# Side-chain replacements in a minibinder against proline reductase

The target is a bacterial proline reductase.

Target sequence: MERWVEKAAPWKVEGIPWAPVTKPVKDCKIAIVTTAGVHLKSQKPFDMHDPHGDPTYREIPKDTSKEELIITHDYYDHKDADKDINVVFPIDRLKELKETGEIKDIAEINFGLMGHIDGGHIYTLINETAPEIAEKLRQQGVDAVLLTPG

Starting binder sequence: RSARRRLAAALHFINGVDVDDDDESIADFPEPSPGRYLSVLLLPRPGGEFQVFARESESADQVTEALRDLLEQAQEAFQ

Here is the predicted structure of the unmutated complex.
């Protein structure tokens, strides 16, 4: 079973000093930010009609029932994710890792984006959406972010 | 470069949207293989830098193993 171990290693920051970090992973609070189009059924679906996609996000509480989650996304095959949201929003996997003490906590509020973001929406992503998500992650005391694309 | 620009760049790059060749920070970020799932762990550091770890998964069965591998690699970086 293959992994991207090779690509992960070169991506540890070029020329790194793996300089001292502030805390071990087992003490970290982790948030999920998914770009797979995950949102609550009660939330407005992402815009699948704009040819440049949708640069907005939705908040997903960590205790949201999986029955209340749905995917709106316009260009990836999400058949597996429709059957098990954990392939793109691994909330149950993080809960298992918390139970084993491998992480300390999961963010109260996690984030979903549709992930199709292009044209002028790139400006919105860079200057509005991502800074807003980053600030909300900081306010929750999140130490690390798990990004899961579609 | 601020932490917010790096999060935006990471989100943009993971989505597979075409990027301008002049955006160097995005060019260093891993891309998923077609038909695979990518998990990316970002650890912010003092000074606004990120450490980046990535693993691919082929199926739901592999997600826990991929996450455990990511966490193990990140933990080794503390040493």
């Amino acid at each position: 079973m293959e992994r991207w171990v090779e690509k992960a290693a070169p991506w540890k920051v070029e020329g790194i000093p793996w300089a001292p970090v502030t805390k071990p992973v087992k003490d970290c609070k982790i948030a999920i930010v998914t770009t797979a189009g995950v949102h609550l059924k009660s939330q407005k679906p992402f815009d699948m009609h704009d040819p440049h996609g949708d640069p907005t996000y939705r908040e997903i509480p960590k205790d949201t029932s999986k029955e209340e989650l749905i995917i709106t996304h316009d260009y990836y095959d999400h058949k597996d994710a429709d059957k098990d949201i954990n392939v793109v929003f691994p909330i149950d996997r993080l809960k298992e890792l918390k139970e084993t003490g491998e992480i300390k906590d999961i963010a109260e509020i996690n984030f979903g984006l549709m992930g199709h973001i292009d044209g002028g929406h790139i400006y919105t992503l860079i200057n509005e959406t991502a800074p807003e998500i980053a600030e909300k992650l900081r306010q929750q005391g999140v130490d690390a972010v798990l990004l899961t694309p579609g | 470069r601020s932490a917010r620009r790096r999060l935006a760049a990471a989100l943009h790059f993971i989505n597979g949207v075409d990027v301008d060749d002049d955006d160097e920070s995005i060019a260093d970020f891993p891309e998923p293989s077609p038909g695979r799932y990518l998990s990316v762990l970002l650890l912010p550091r003092p000074g606004g830098e990120f450490q980046v770890f990535a693993r691919e998964s082929e199926s739901a069965d592999q997600v826990t193993e991929a996450l455990r591998d990511l966490l193990e690699q990140a933990q080794e970086a503390f040493q």

All structures and binding effects described here are computed predictions, not laboratory measurements.

## Round 1: F13M

What does F13M do in the binder's first helix? The calculation shows no real preference, so the starting design remains the template, the design on which replacements are made. Neither version docks reliably, leaving no contacts to compare.

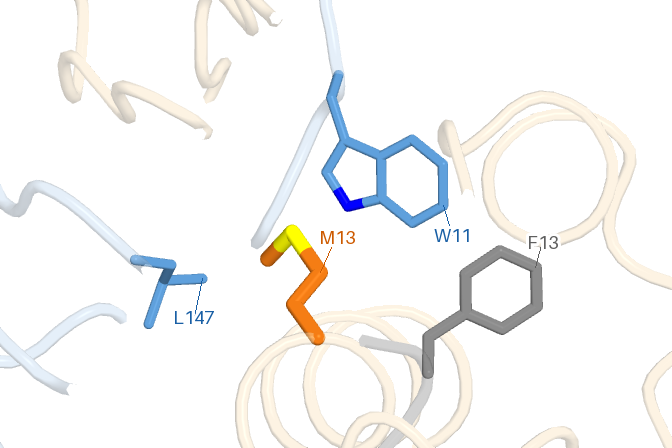
F13M is shown with target W11 and L147, with the old side chain gray, the new one orange and target residues blue. In every panel, a dashed line is a polar contact in that particular model; the description keeps to bonds found in a majority of the models.

## Round 2: F78L

And F78L, at the end of the third helix? It outperforms the start by a wide margin in silico and becomes the template. The binder now adopts a well-defined position, with L78 against target V21. The smaller leucine may fit this nonpolar spot more easily than a rigid ring.

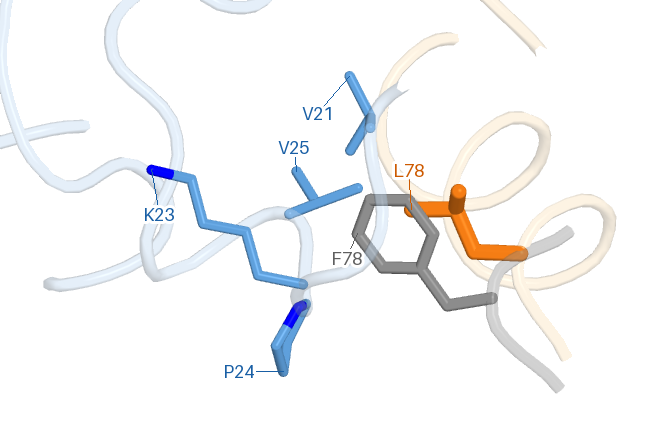
F78L appears beside target V21, P24 and V25.

## Round 3: P44F

How does P44F fare in the first strand? It is strongly disfavored by the calculation and dropped. Either residue touches target W18 and forms a backbone hydrogen bond with V21. However, the binder shifts, trading first-helix contacts and separating its F50 from target W18. Proline's compact, constrained ring may help position the strand.

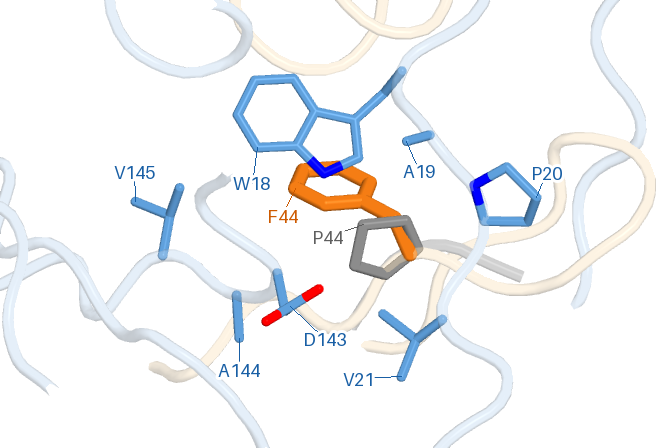
P44F is drawn with target W18, V21 and D143.

## Round 4: Y37I

What about Y37I, earlier in that strand? This is a far poorer predicted binder, so tyrosine stays. Y37 lies against target D80 and V87 and hydrogen-bonds to D80. Isoleucine, shorter and lacking a hydroxyl, keeps only V87. Losing that anchor may explain why the binder moves and sheds contacts elsewhere.

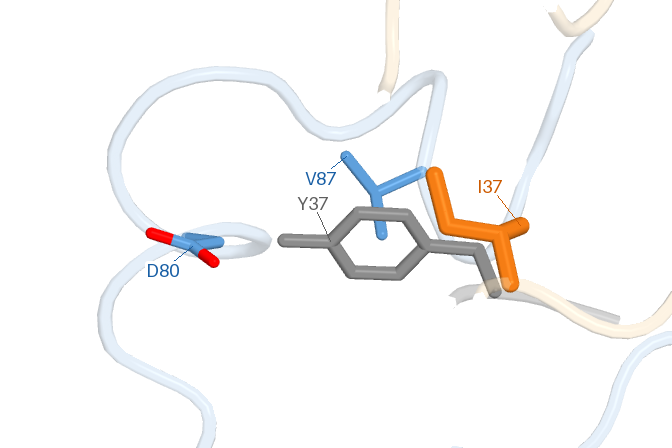
Y37I is shown beside target D80 and V87.

## Round 5: R55M

What follows from R55M in the second strand? It underperforms in silico and is set aside. Arginine touches target R3 and W4, whereas methionine reaches only R3; elsewhere, hydrogen bonds are exchanged. Arginine's flat, charged tip often pairs well with tryptophan, which could account for the preference.

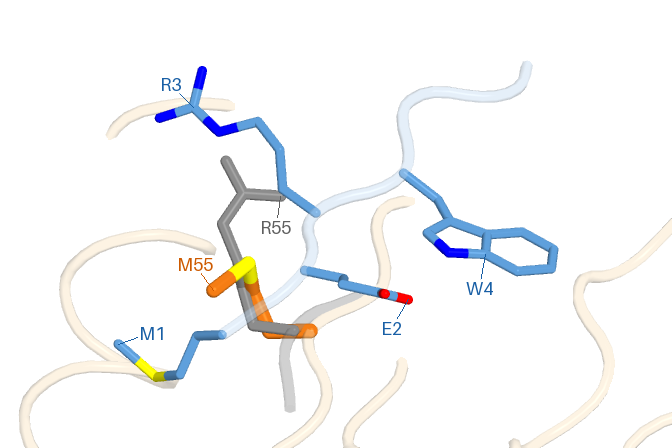
R55M appears with target R3 and W4.

## Round 6: A60Y

How does the third helix respond to A60Y? The calculation heavily disfavors it, and alanine remains. Tyrosine keeps alanine's contact with target D84 and adds V87, so the contacts alone do not explain the decline. Crowding is one possibility.

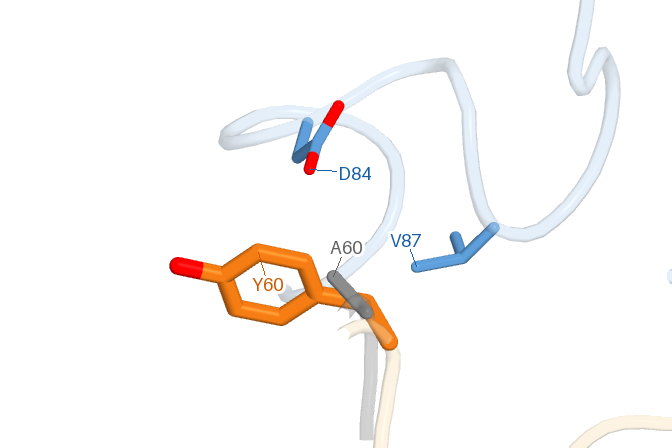
A60Y is pictured with target D84 and V87.

## Round 7: I14V and V40Q

Suppose I14V in the first helix accompanies V40Q in the first strand: what happens? Predicted binding is about the same, and the template stands. Both side chains lose contact with target L147, although the backbone hydrogen bond from binder position 40 survives. Binder V14 only grazes target P131 and A134. As the binder shifts, its L42 meets target V145, perhaps offsetting losses here and elsewhere.

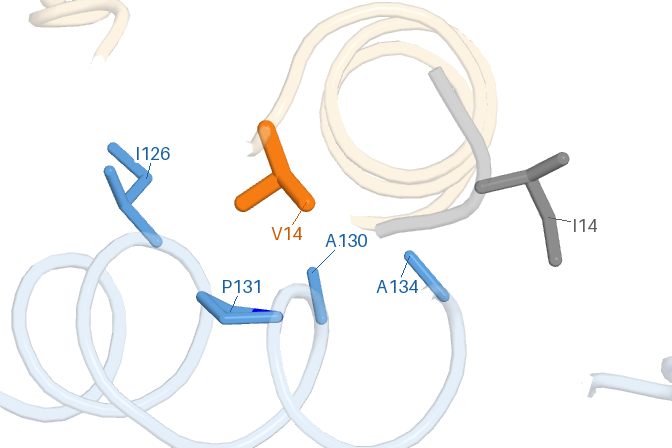
I14V is shown with target P131 and A134, the old binder superimposed on the new pose.

## Round 8: D28N and F50K

What comes of pairing D28N in the second helix with F50K in the second strand? The pair underperforms badly in silico and is discarded. Binder D28 has no consistent partner, and N28 merely brushes target W4. Binder F50 rests on target W18 and makes a backbone hydrogen bond with A9; lysine only skims A8 and W18. The binder also moves, breaking its Y37 hydrogen bond to target D80. Lost aromatic packing is a plausible cause, but neither replacement is tested alone.

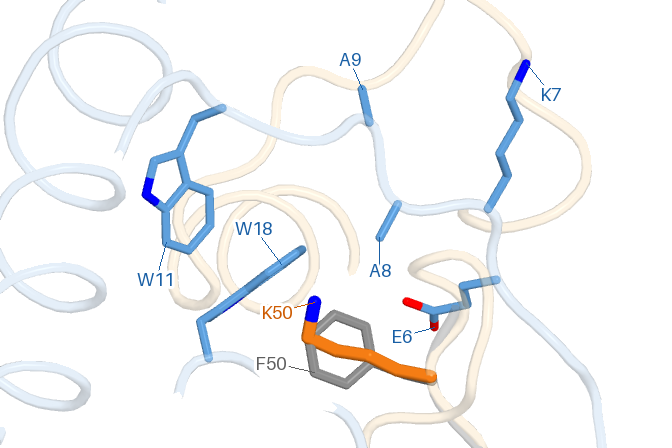
F50K appears with target A8, A9 and W18.

## Round 9: R4M and S39F

How do R4M in the first helix and S39F in the first strand fare together? They give a better predicted binder, and both enter the template. Where arginine has no stable contact, methionine meets target L147, T148 and P149. Where serine scarcely reaches the target, phenylalanine settles against its V87, P90 and T148. The binder repositions, gaining some contacts and losing others. Added nonpolar burial probably helps, though the credit cannot be divided.

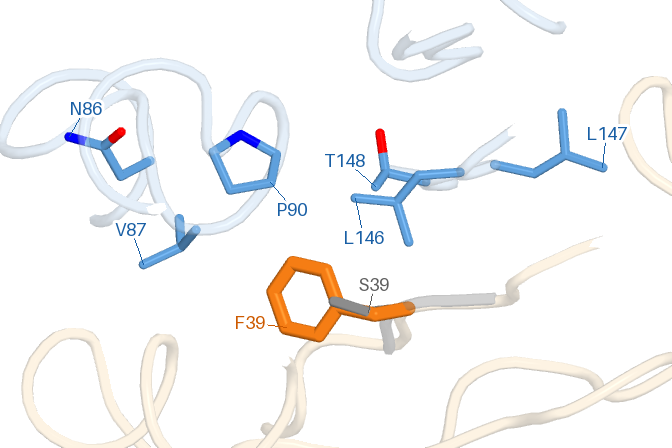
S39F is drawn among target V87, P90 and T148.

## Round 10: A60S

Back in the third helix, what does A60S do? It performs about equally in silico, so the template keeps alanine. Both touch target D84, despite a shift in the binder's placement. Set beside tyrosine, serine suggests that size matters more here than polarity.

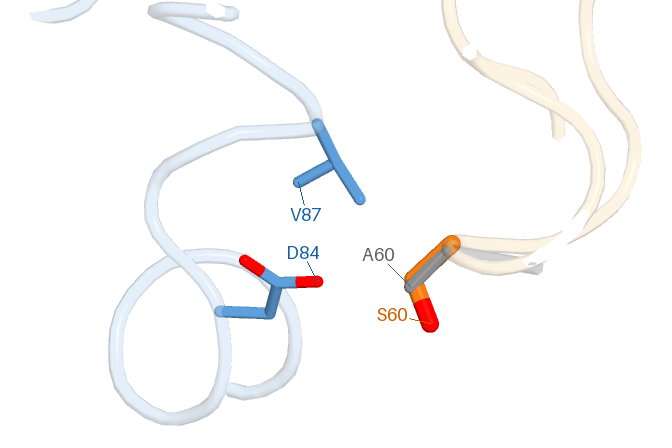
A60S is shown next to target D84 and V87.

## Round 11: R68L

What is the effect of R68L, farther along that helix? The calculation is essentially indifferent, and arginine stays. Leucine preserves contact with target L97 and E102 but gives up the salt bridge to E102, and the binder shifts. The charge pair may contribute little, as is common when water competes for it.

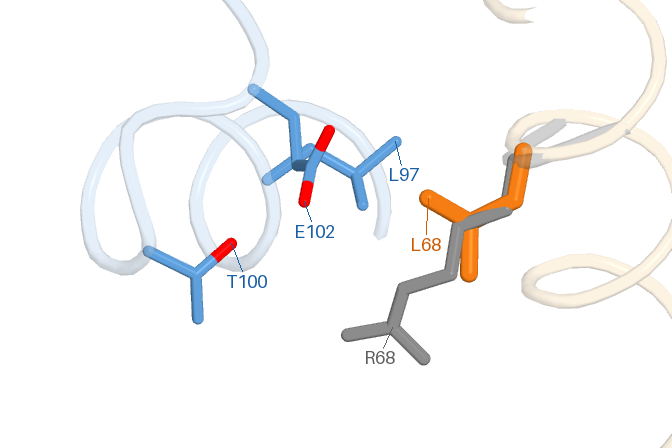
R68L appears beside target L97 and E102.

## Round 12: L7F

How does L7F compare in the first helix? It is favored by the calculation and joins the template. Leucine touches only target A130, while phenylalanine also reaches V33, I133 and L147. The larger ring appears to fill a hydrophobic hollow more completely. Elsewhere, binder A3 and T64 gain contacts, while binder F13 leaves target W11.

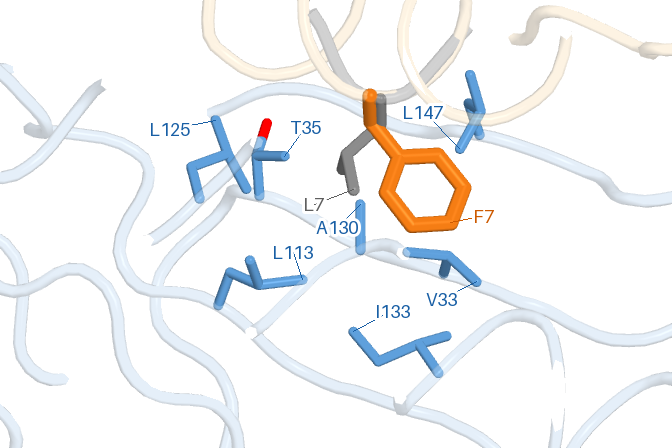
L7F is pictured among target V33, A130, I133 and L147.

## Round 13: D20E

What happens with D20E, in a binder loop? Predicted binding hardly changes, and the template is retained. Aspartate forms a salt bridge with target R3, whereas glutamate finds no lasting partner. Either that bridge matters little, or a new contact between binder N15 and target P17 compensates.

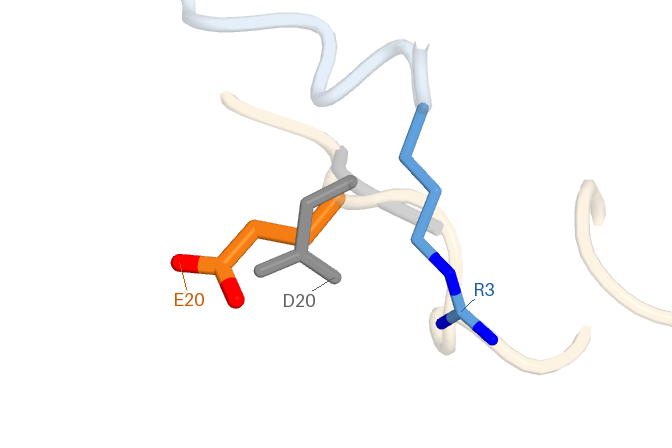
D20E is shown with target R3.

## Round 14: L38Q

And L38Q, in the first strand? The result is a poorer predicted binder, so leucine is kept. Both side chains touch target P149, so no lost contact explains this. A polar amide may simply be a worse match for proline's nonpolar ring.

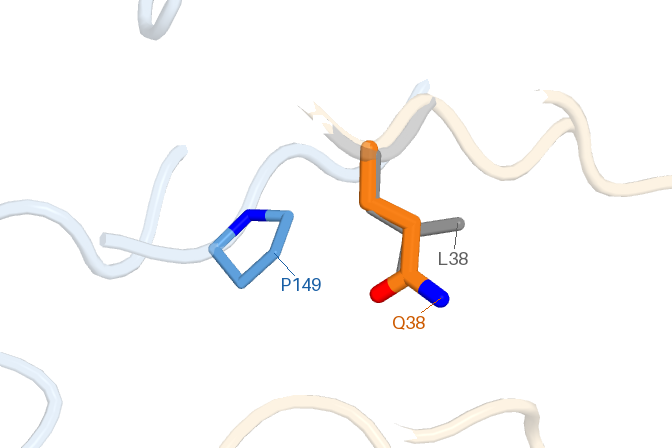
L38Q is drawn beside target P149.

## Round 15: F13R

What does F13R bring to the first helix? It roughly ties in silico and is not adopted. In this template F13 has no persistent target contact, and arginine only brushes target I126, with a few contacts exchanged elsewhere. The position seems peripheral.

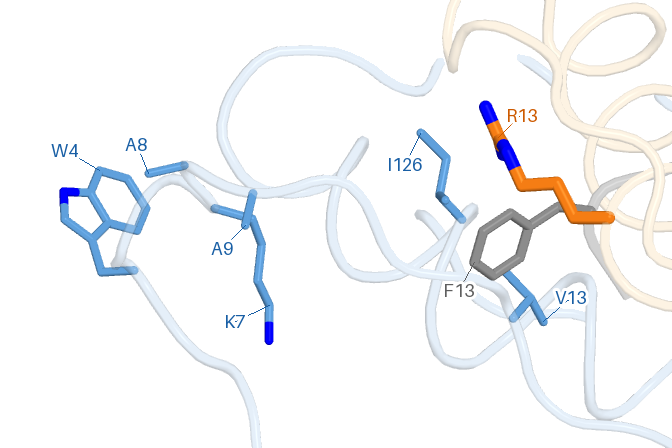
F13R appears with target W4, V13 and I126.

## Round 16: P44A and P46K

How about P44A in the first strand with P46K in the following loop? The calculation disfavors the pair, and both prolines stay. Alanine retains target W18 and the backbone hydrogen bond to V21, but loses proline's packing against V21, D143 and A144. Binder P46 rests against target P20, which lysine hardly reaches. The binder also shifts, and either replacement could be responsible.

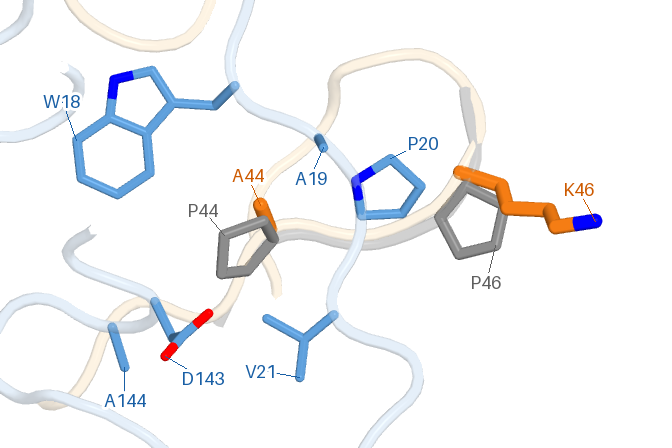
P44A and P46K are shown with target W18, P20, V21, D143 and A144.

## Round 17: I14V and V40I

What if I14V comes with V40I? This combination underperforms in silico and is not kept. Binder I14 now contacts target W11, P17 and P131, all of which valine loses. Binder I40 keeps the backbone hydrogen bond to target L147 and adds packing there, while the binder moves and its M4 leaves target T148. Shortening I14 may cost more than in round 7, but both the template and the accompanying replacement differ.

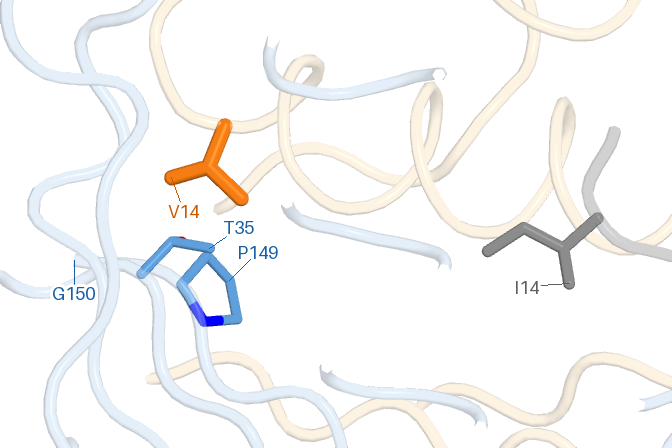
I14V is shown with target T35, P149 and G150, the old binder superimposed on the new pose.

## What the predictions favor

The best design overall is the round 12 template, carrying R4M, L7F, S39F and F78L. It far outperforms the start in silico, and its interface is confidently modelled.

Final binder sequence: RSAMRRFAAALHFINGVDVDDDDESIADFPEPSPGRYLFVLLLPRPGGEFQVFARESESADQVTEALRDLLEQAQEALQ

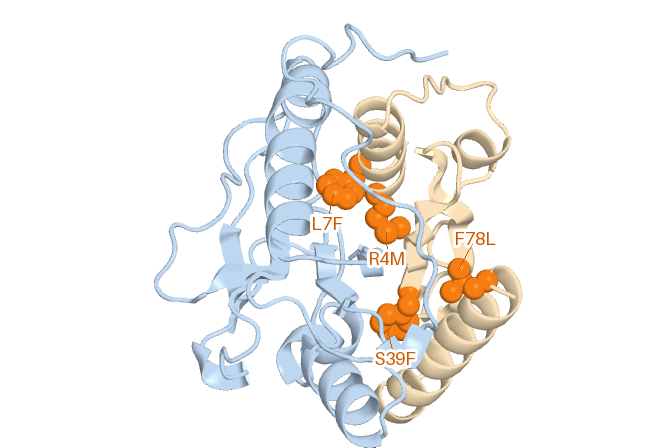
The final complex shows the target in pale blue, the binder in pale orange and side chains differing from the start as orange spheres.

The predictions favor a binder strand that pairs, through the backbones of V40 and L42, with target L147 and V145, surrounded by nonpolar side chains. Binder position 7 suits an aromatic ring near target V33 and I133, while positions 38 and 78 suit leucine against target P149 and V21, respectively. Methionine at 4 and phenylalanine at 39 are favored as a pair.

Around this core, the calculation prefers binder Y37 for target D80, P44 for target W18 and V21, and R55 for target W4. Keeping binder I14, P46 and F50 also looks prudent, although that evidence comes from paired replacements. Binder position 13 appears tolerant, and the salt bridges from 20 and 68 each seem dispensable.

The predictions argue against bulky rings at binder positions 44 and 60, a polar amide at 38, and giving up the hydrogen-bonding aromatic side chain at 37.